Researcher: The target is bacterial ribosome-recycling factor: MDTSVISLKMQKVVDSVMADISGIRTGRATPSLVENIMVPAYGGTQMMRVLEVASITAPDTTMLVISPWDKSIIGDIRKGILEANMGMNPSIDGEVIRISFPPLTTEDREKYVKLLSQKLENGKVMIRSVRADEMHDIKKSSEDKIITEDEKKDAESKIQELTDLYIGKIETLGESKKQELLTI

The starting minibinder is: SEEPRLRYRVARMLFAMRERYRDAEPAIQFIKRNLDNPEVREKLREFFEKYGHLDEDDLVRRFLEFIEELAQ

Modelled complex:
Amino acid sequence: MDTSVISLKMQKVVDSVMADISGIRTGRATPSLVENIMVPAYGGTQMMRVLEVASITAPDTTMLVISPWDKSIIGDIRKGILEANMGMNPSIDGEVIRISFPPLTTEDREKYVKLLSQKLENGKVMIRSVRADEMHDIKKSSEDKIITEDEKKDAESKIQELTDLYIGKIETLGESKKQELLTI
Amino acid sequence: SEEPRLRYRVARMLFAMRERYRDAEPAIQFIKRNLDNPEVREKLREFFEKYGHLDEDDLVRRFLEFIEELAQ
């Protein structure tokens, strides 16, 4: 039995789960979130990155502070960040722009842990579906006498081993993300 | 605020200085504090008239030196 095809199918499920859970917010403010946003500075005919026109700092994990080198374009910078439509709400505070990334509430964290559990279970169901399809093919091959009873038992054992391995990978991904959500 | 082209060139120079020189921060702060001063803007305009044709590496180096001297 060529288990590499089955492993590839199961790895695609794990990759899909990884992508799905990465979208669950953890709420960390970093300058990279805004550095490359294009702003219509100096008459709007010249688009410049935020990094090119401002200093960007993160005083803590909940806030970005954007300090323009030239005060006259602070409105242009705010407008550019709003138009990037990334869910940020920049506020002008004197000569700087502040963007708040408030910590998740206990209620938010519980909601996201529940959502995480749901996505992990869906992934495990998909892994079991791959197993079921392969077990059906093995049964049919045995009934058609394409494989021996010993070959059937060997194939079933290998499929179950792969199933356990890939469910374990999903559980590992889930525990790592859960720790991120529950750590303050 | 009367000359968007000048301010754009200054912003480009400040970014280029920060990328090239570890000790550029005092010059950046001087410009932040003084860009609204018309005398400073006129001297910046004169700088770009005299040196604006240079390639970027030479221009940025001269810009840093110019600002350091202006800040004294």
């Amino acid at each position: 039995m060529d288990t590499s095809v089955i492993s590839l199918k199961m790895q695609k499920v794990v990759d899909s789960v990884m992508a799905d859970i990465s979208g669950i917010r953890t709420g960390r403010a970093t300058p990279s979130l805004v550095e490359n946003i294009m702003v219509p500075a100096y008459g709007g005919t010249q688009m410049m990155r935020v990094l090119e026109v401002a200093s960007i700092t993160a005083p803590d994990t909940t806030m970005l502070v954007i300090s323009p080198w030239d005060k006259s374009i602070i409105g242009d910078i705010r407008k550019g960040i709003l138009e990037a439509n990334m869910g940020m709400n920049p506020s002008i505070d004197g000569e700087v722009i502040r963007i708040s990334f408030p910590p998740l509430t206990t209620e938010d964290r519980e909601k996201y842990v529940k959502l995480l559990s749901q996505k992990l279970e869906n992934g495990k169901v998909m892994i079991r579906s791959v197993r079921a399809d392969e077990m059906h093919d093995i049964k049919k091959s045995s009934e058609d006498k394409i494989i021996t009873e010993d070959e059937k038992k060997d194939a079933e054992s290998k499929i179950q081993e792969l199933t356990d391995l890939y469910i374990g990978k999903i559980e590992t991904l889930g525990e790592s993300k859960k720790q991120e959500l529950l750590t303050i | 605020s009367e000359e968007p082209r000048l301010r754009y060139r200054v912003a480009r120079m400040l970014f280029a200085m920060r990328e090239r020189y570890r000790d550029a921060e005092p010059a950046i702060q001087f410009i932040k504090r003084n860009l609204d001063n018309p005398e400073v803007r006129e001297k910046l305009r004169e700088f770009f008239e005299k040196y604006g044709h240079l390639d970027e590496d030479d221009l940025v180096r001269r810009f840093l030196e110019f600002i350091e001297e202006l800040a004294q």

Modeller: All structures and effects on binding here are computed, not measured, and reflect how a prediction model judges the interface.

Researcher: The first round changes the binder's Arg7 to Ile, Phe15 to Tyr and Lys32 to Arg. What happens?

Modeller: Predicted affinity is far lower. In the starting design, our template, Arg7 on helix 1 forms a salt bridge with target Asp70, Phe15 lies against target Leu51, Glu52 and Trp69, and Lys32 on helix 2 hydrogen-bonds to target Ser67. Isoleucine cannot keep the salt bridge, but the variant has no reliable placement, and any of the edits could contribute.

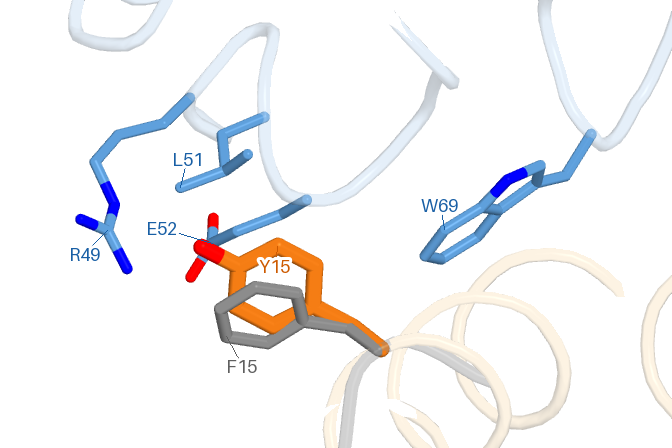
Phe15 to Tyr, overlaid on the template's pose, with the old side chain gray, the new one orange and target Leu51, Glu52 and Trp69 blue. Dashes in these pictures mark polar contacts in a single prediction; the text follows the consensus of the predictions, so the two can differ.

Researcher: What about Arg7 to Glu with Leu14 to Glu?

Modeller: That ranks far lower. The new contacts are uncertain, but the binder's Glu7 would face the like charge of target Asp70. Binder Leu14, on helix 1, rests against target Trp69, whose ring probably suits a carboxylate poorly.

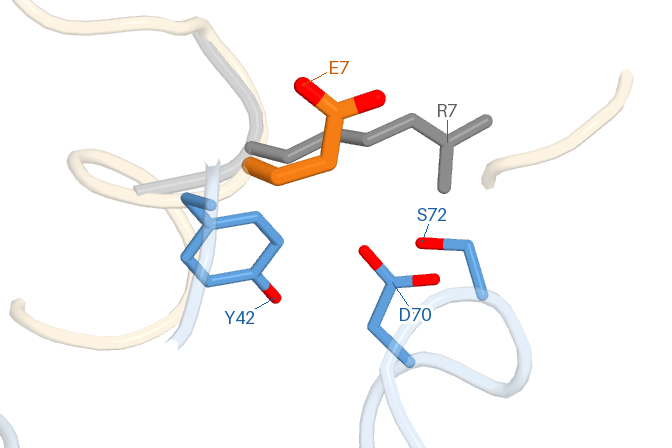
Arg7 to Glu, overlaid on the template's pose, near target Tyr42, Asp70 and Ser72.

Researcher: And Pro4 to Val in helix 1, with Leu35 to Tyr in a loop?

Modeller: Predicted affinity is about the same, so the template stays. The binder's Val4 touches target Tyr42 as proline does, while position 35 trades target Asp70 for Trp69. That tryptophan also gains binder Val10 and Ala11 but loses Phe15 and Arg18, and binder Arg7 adds a hydrogen bond to target Ser72. These shifts may cancel out.

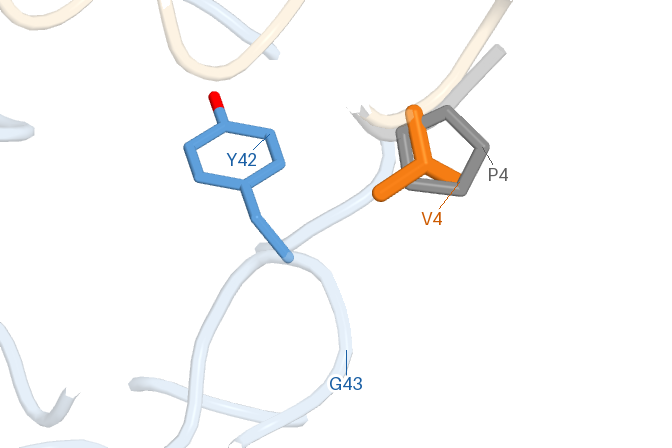
Pro4 to Val beside target Tyr42 and Gly43.

Researcher: Next come Tyr8 to Phe, Arg18 to Gln and Leu35 to Phe.

Modeller: They give a predicted loss. On the template's first helix, Tyr8 meets target Tyr42, Gln46 and Met48, while Arg18 touches target Trp69 and hydrogen-bonds to the backbone of target Leu51. Binder Leu35 sits against target Asp70. With all three altered and no dependable pose, the cause is unresolved.

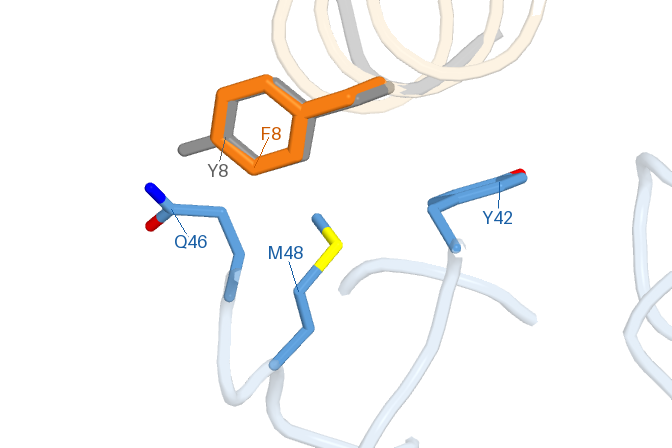
Tyr8 to Phe among target Tyr42, Gln46 and Met48.

Researcher: Suppose Tyr8 to Phe comes with Asp36 to Arg instead?

Modeller: This also ranks lower than the template. The binder's loop residue Asp36 only grazes target Lys71, and arginine would bring a positive charge near that lysine. Repulsion or the missing hydroxyl at binder position 8 could matter, though the variant's geometry is uncertain.

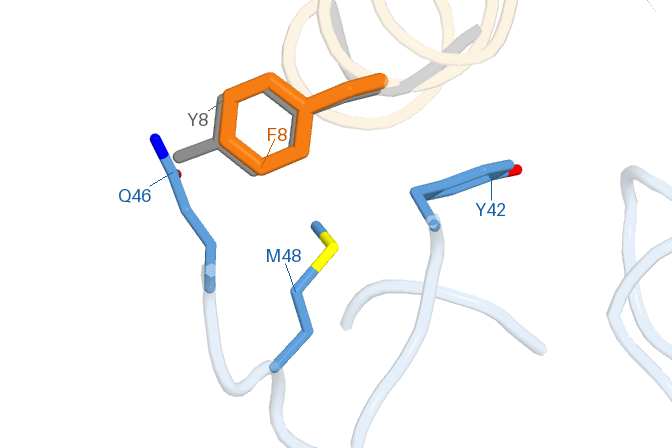
Tyr8 to Phe, with target Tyr42, Gln46 and Met48.

Researcher: How do Arg7 to His and Arg18 to Met fare?

Modeller: The predicted loss is large. No clear binding mode emerges, but histidine is shorter than arginine and mostly neutral, so it probably cannot replace the salt bridge to target Asp70. Methionine's side chain cannot donate the hydrogen bond to target Leu51 either.

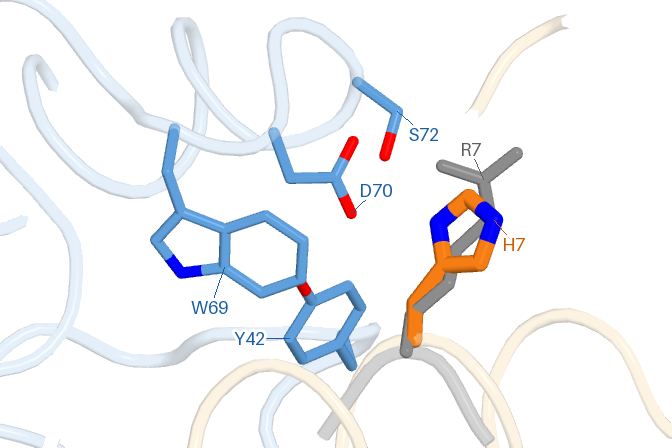
Arg7 to His near target Tyr42, Trp69 and Asp70.

Researcher: What of Arg7 to Tyr with Tyr8 to Phe?

Modeller: Again, predicted affinity is much lower. Both rings could in principle lie against target Tyr42, as the original residues do, but neither offers target Asp70 a positive charge. That explanation is an inference, since the binder cannot be placed with confidence.

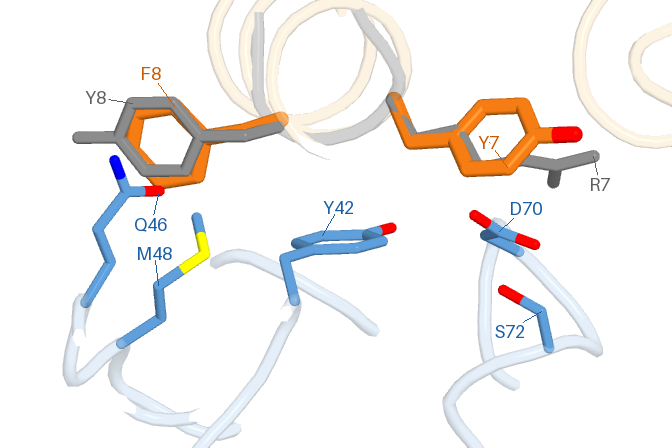
Arg7 to Tyr and Tyr8 to Phe, overlaid on the template's pose, near target Tyr42, Met48 and Asp70.

Researcher: And Arg7 to Glu with Tyr8 to Met?

Modeller: It ranks far below the template. The new contacts are unsettled, but glutamate would turn attraction to target Asp70 into repulsion. That could mask whatever methionine does beside target Tyr42 and Met48.

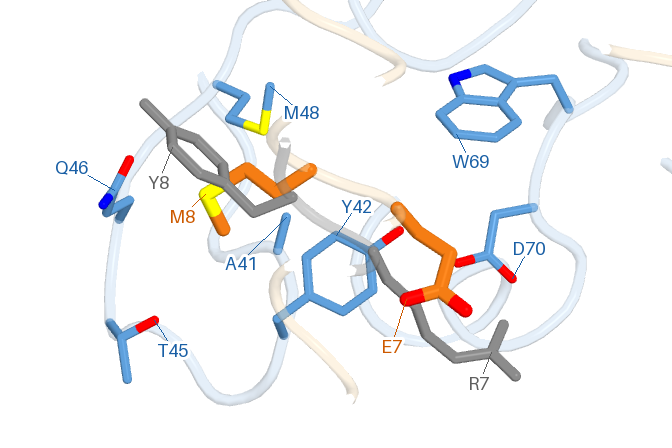
Arg7 to Glu and Tyr8 to Met beside target Tyr42, Met48 and Asp70.

Researcher: What follows from Tyr8 to Ser, Leu14 to Glu and Leu35 to Asn?

Modeller: A large predicted loss follows. Small or polar side chains replace those covering target Tyr42, Met48, Trp69 and Asp70. Losing that much hydrophobic surface is a plausible cause, although there is no trustworthy pose to confirm it.

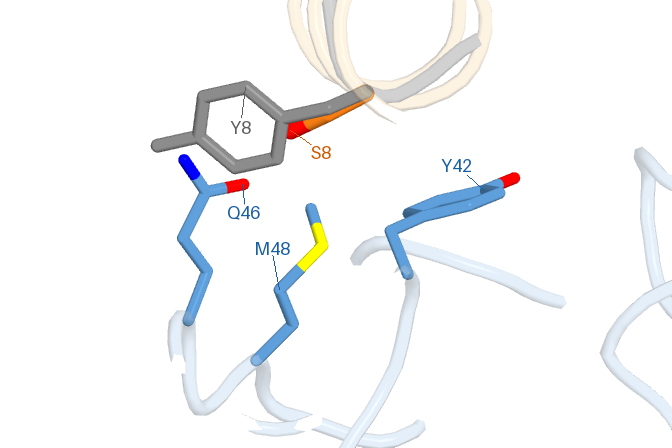
Tyr8 to Ser, overlaid on the template's pose, near target Tyr42, Gln46 and Met48.

Researcher: How about Tyr8 to Met with Arg18 to His?

Modeller: Predicted affinity is higher, and this becomes the template. The binder's Met8 keeps the contacts with target Tyr42, Gln46 and Met48. Its His18 stays against target Trp69 but gives up the hydrogen bond to Leu51, so that bond appears dispensable. Binder Arg7 gains a backbone hydrogen bond with target Tyr42, and binder Ala11 now touches Trp69. Flexible methionine may let the helix settle more snugly, but neither edit can take sole credit.

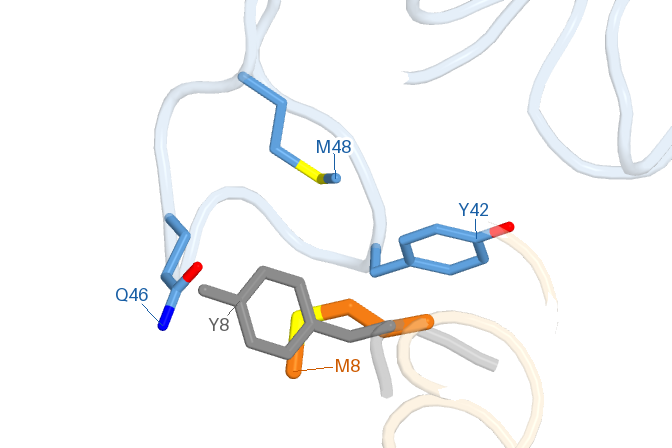
Tyr8 to Met among target Tyr42, Gln46 and Met48.

Researcher: On that template, what do Leu14 to Val and Phe15 to Val do?

Modeller: They lower predicted affinity sharply. Both original side chains touch target Trp69, and the phenylalanine also reaches target Leu51 and Glu52. The new arrangement is unclear, but valine may be too short to cover this patch, and it is less favorable in helices.

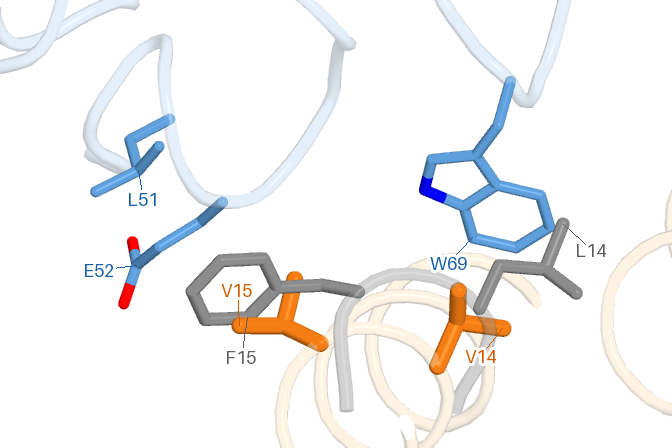
Leu14 to Val and Phe15 to Val near target Leu51, Glu52 and Trp69.

Researcher: Next are Ala11 to Leu and Lys32 to Leu.

Modeller: The pair ranks far lower. In the template both residues touch target Trp69, and the lysine hydrogen-bonds to target Ser67. Leucine cannot make that bond, and at binder position 11 it may crowd the tryptophan. Without a reliable pose, both explanations stay open.

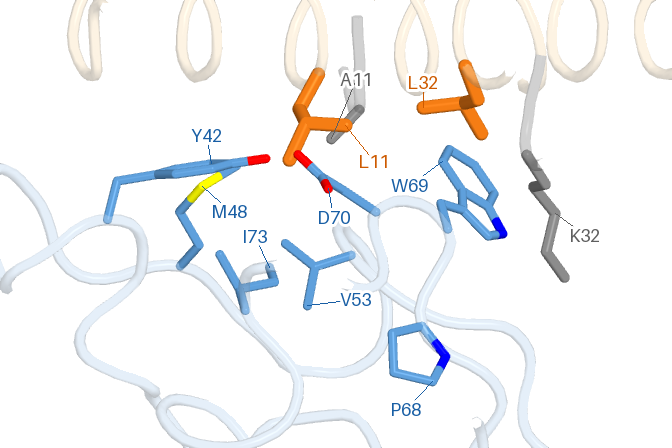
Ala11 to Leu and Lys32 to Leu near target Tyr42, Pro68 and Trp69.

Researcher: What about Phe15 to Met with Lys32 to Arg?

Modeller: That is a predicted loss. The binder's Met15 keeps target Glu52 and Trp69 but loses Leu51. Its Arg32 still touches Trp69, while hydrogen-bonding to the backbone of target Pro68 in place of Ser67. Binder Arg7 also loses its backbone hydrogen bond with target Tyr42. Similar chemistry in a different shape seems to fit less well.

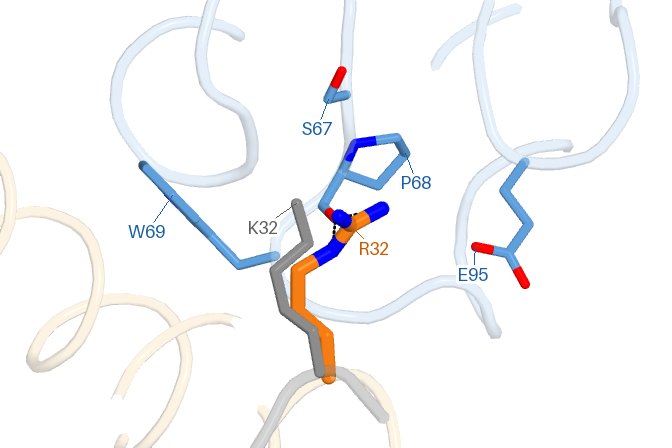
Lys32 to Arg beside target Ser67, Pro68 and Trp69.

Researcher: And Leu14 to Met, Phe15 to Tyr and Phe30 to Tyr?

Modeller: This ranks higher, and all three edits enter the template. The binder's Met14 still meets target Trp69, its Tyr15 retains target Leu51, Glu52 and Trp69, and position 30 on helix 2 has no consistent target contact before or after. The contacts therefore don't explain the gain. It does suggest that Tyr15 was not the main problem in the first round.

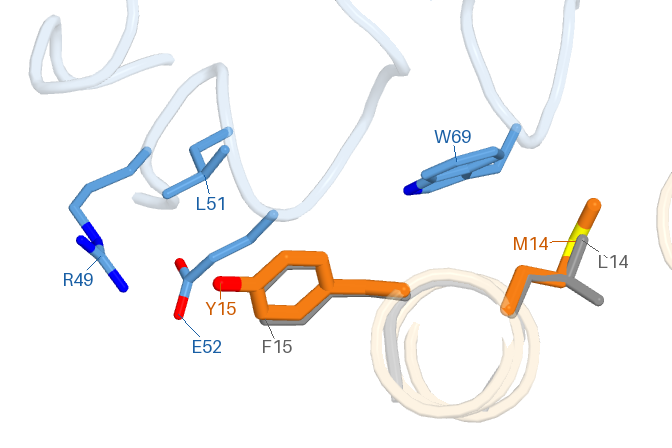
Leu14 to Met and Phe15 to Tyr near target Leu51, Glu52 and Trp69.

Researcher: What happens with Lys32 to Asp and Asp36 to Glu?

Modeller: Predicted affinity is far lower. In this template, Asp36 forms a salt bridge with target Lys71, which glutamate could in principle keep. Aspartate at binder position 32 is short and oppositely charged, and may forfeit the contacts with target Ser67 and Trp69. It is the likelier cause, but the edits are not separated and the pose is uncertain.

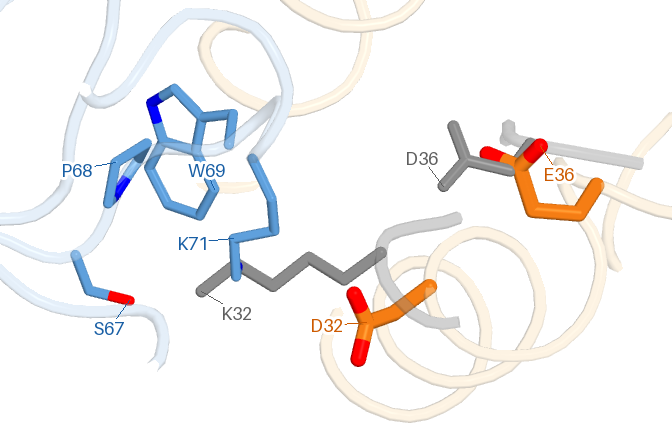
Lys32 to Asp and Asp36 to Glu near target Ser67, Trp69 and Lys71.

Researcher: How do Pro4 to Ile and Met8 to Ile compare with the template?

Modeller: They bring a predicted gain and are kept. Proline only brushes target Tyr42, whereas the binder's Ile4 lies against both Tyr42 and Thr45. Its Ile8 preserves methionine's contacts with target Tyr42 and Met48. The added packing may outweigh several apparent costs: binder Ala11 leaves target Trp69, binder Arg12 loses target Met48 and a salt bridge to Glu52, and binder Asp36 approaches the like-charged target Asp70.

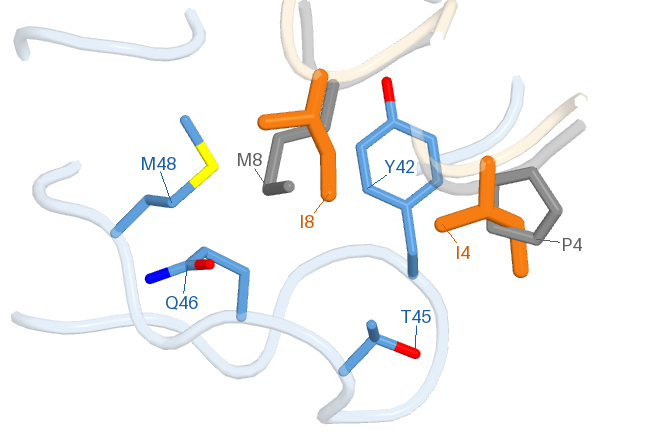
Pro4 to Ile and Met8 to Ile beside target Tyr42, Thr45 and Met48.

Researcher: Which design is best overall?

Modeller: This last one ranks far higher than the start, with a confidently predicted interface. It carries Ile4, Ile8, Met14, Tyr15, His18 and Tyr30: SEEIRLRIRVARMMYAMHERYRDAEPAIQYIKRNLDNPEVREKLREFFEKYGHLDEDDLVRRFLEFIEELAQ

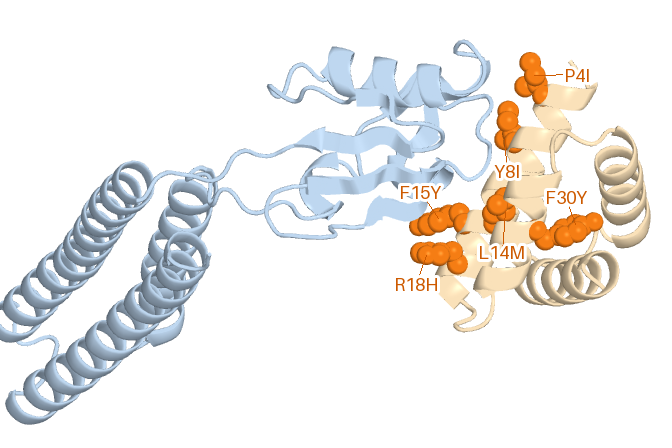
The final complex, with the target pale blue, the binder pale orange and side chains that differ from the start as orange spheres.

Researcher: So what does this target want from a binder?

Modeller: The predictions favor nonpolar packing around target Tyr42 and Trp69, flanked by specific polar contacts. Binder positions 4 and 8 suit aliphatic side chains against Tyr42. Trp69 is surrounded by the binder's Met14, His18, Ile28 and Lys32, while an aromatic ring at position 15 covers target Leu51 and Glu52.

They also favor keeping binder Arg7 for its salt bridge to target Asp70, and binder Lys32 for its hydrogen bond to target Ser67. Every variant replacing either ranks lower. The predictions further argue against acidic residues at binder positions 7, 14 and 32, valines at 14 and 15, and extra bulk at 11, although each of these cautions rests on edits made in combination.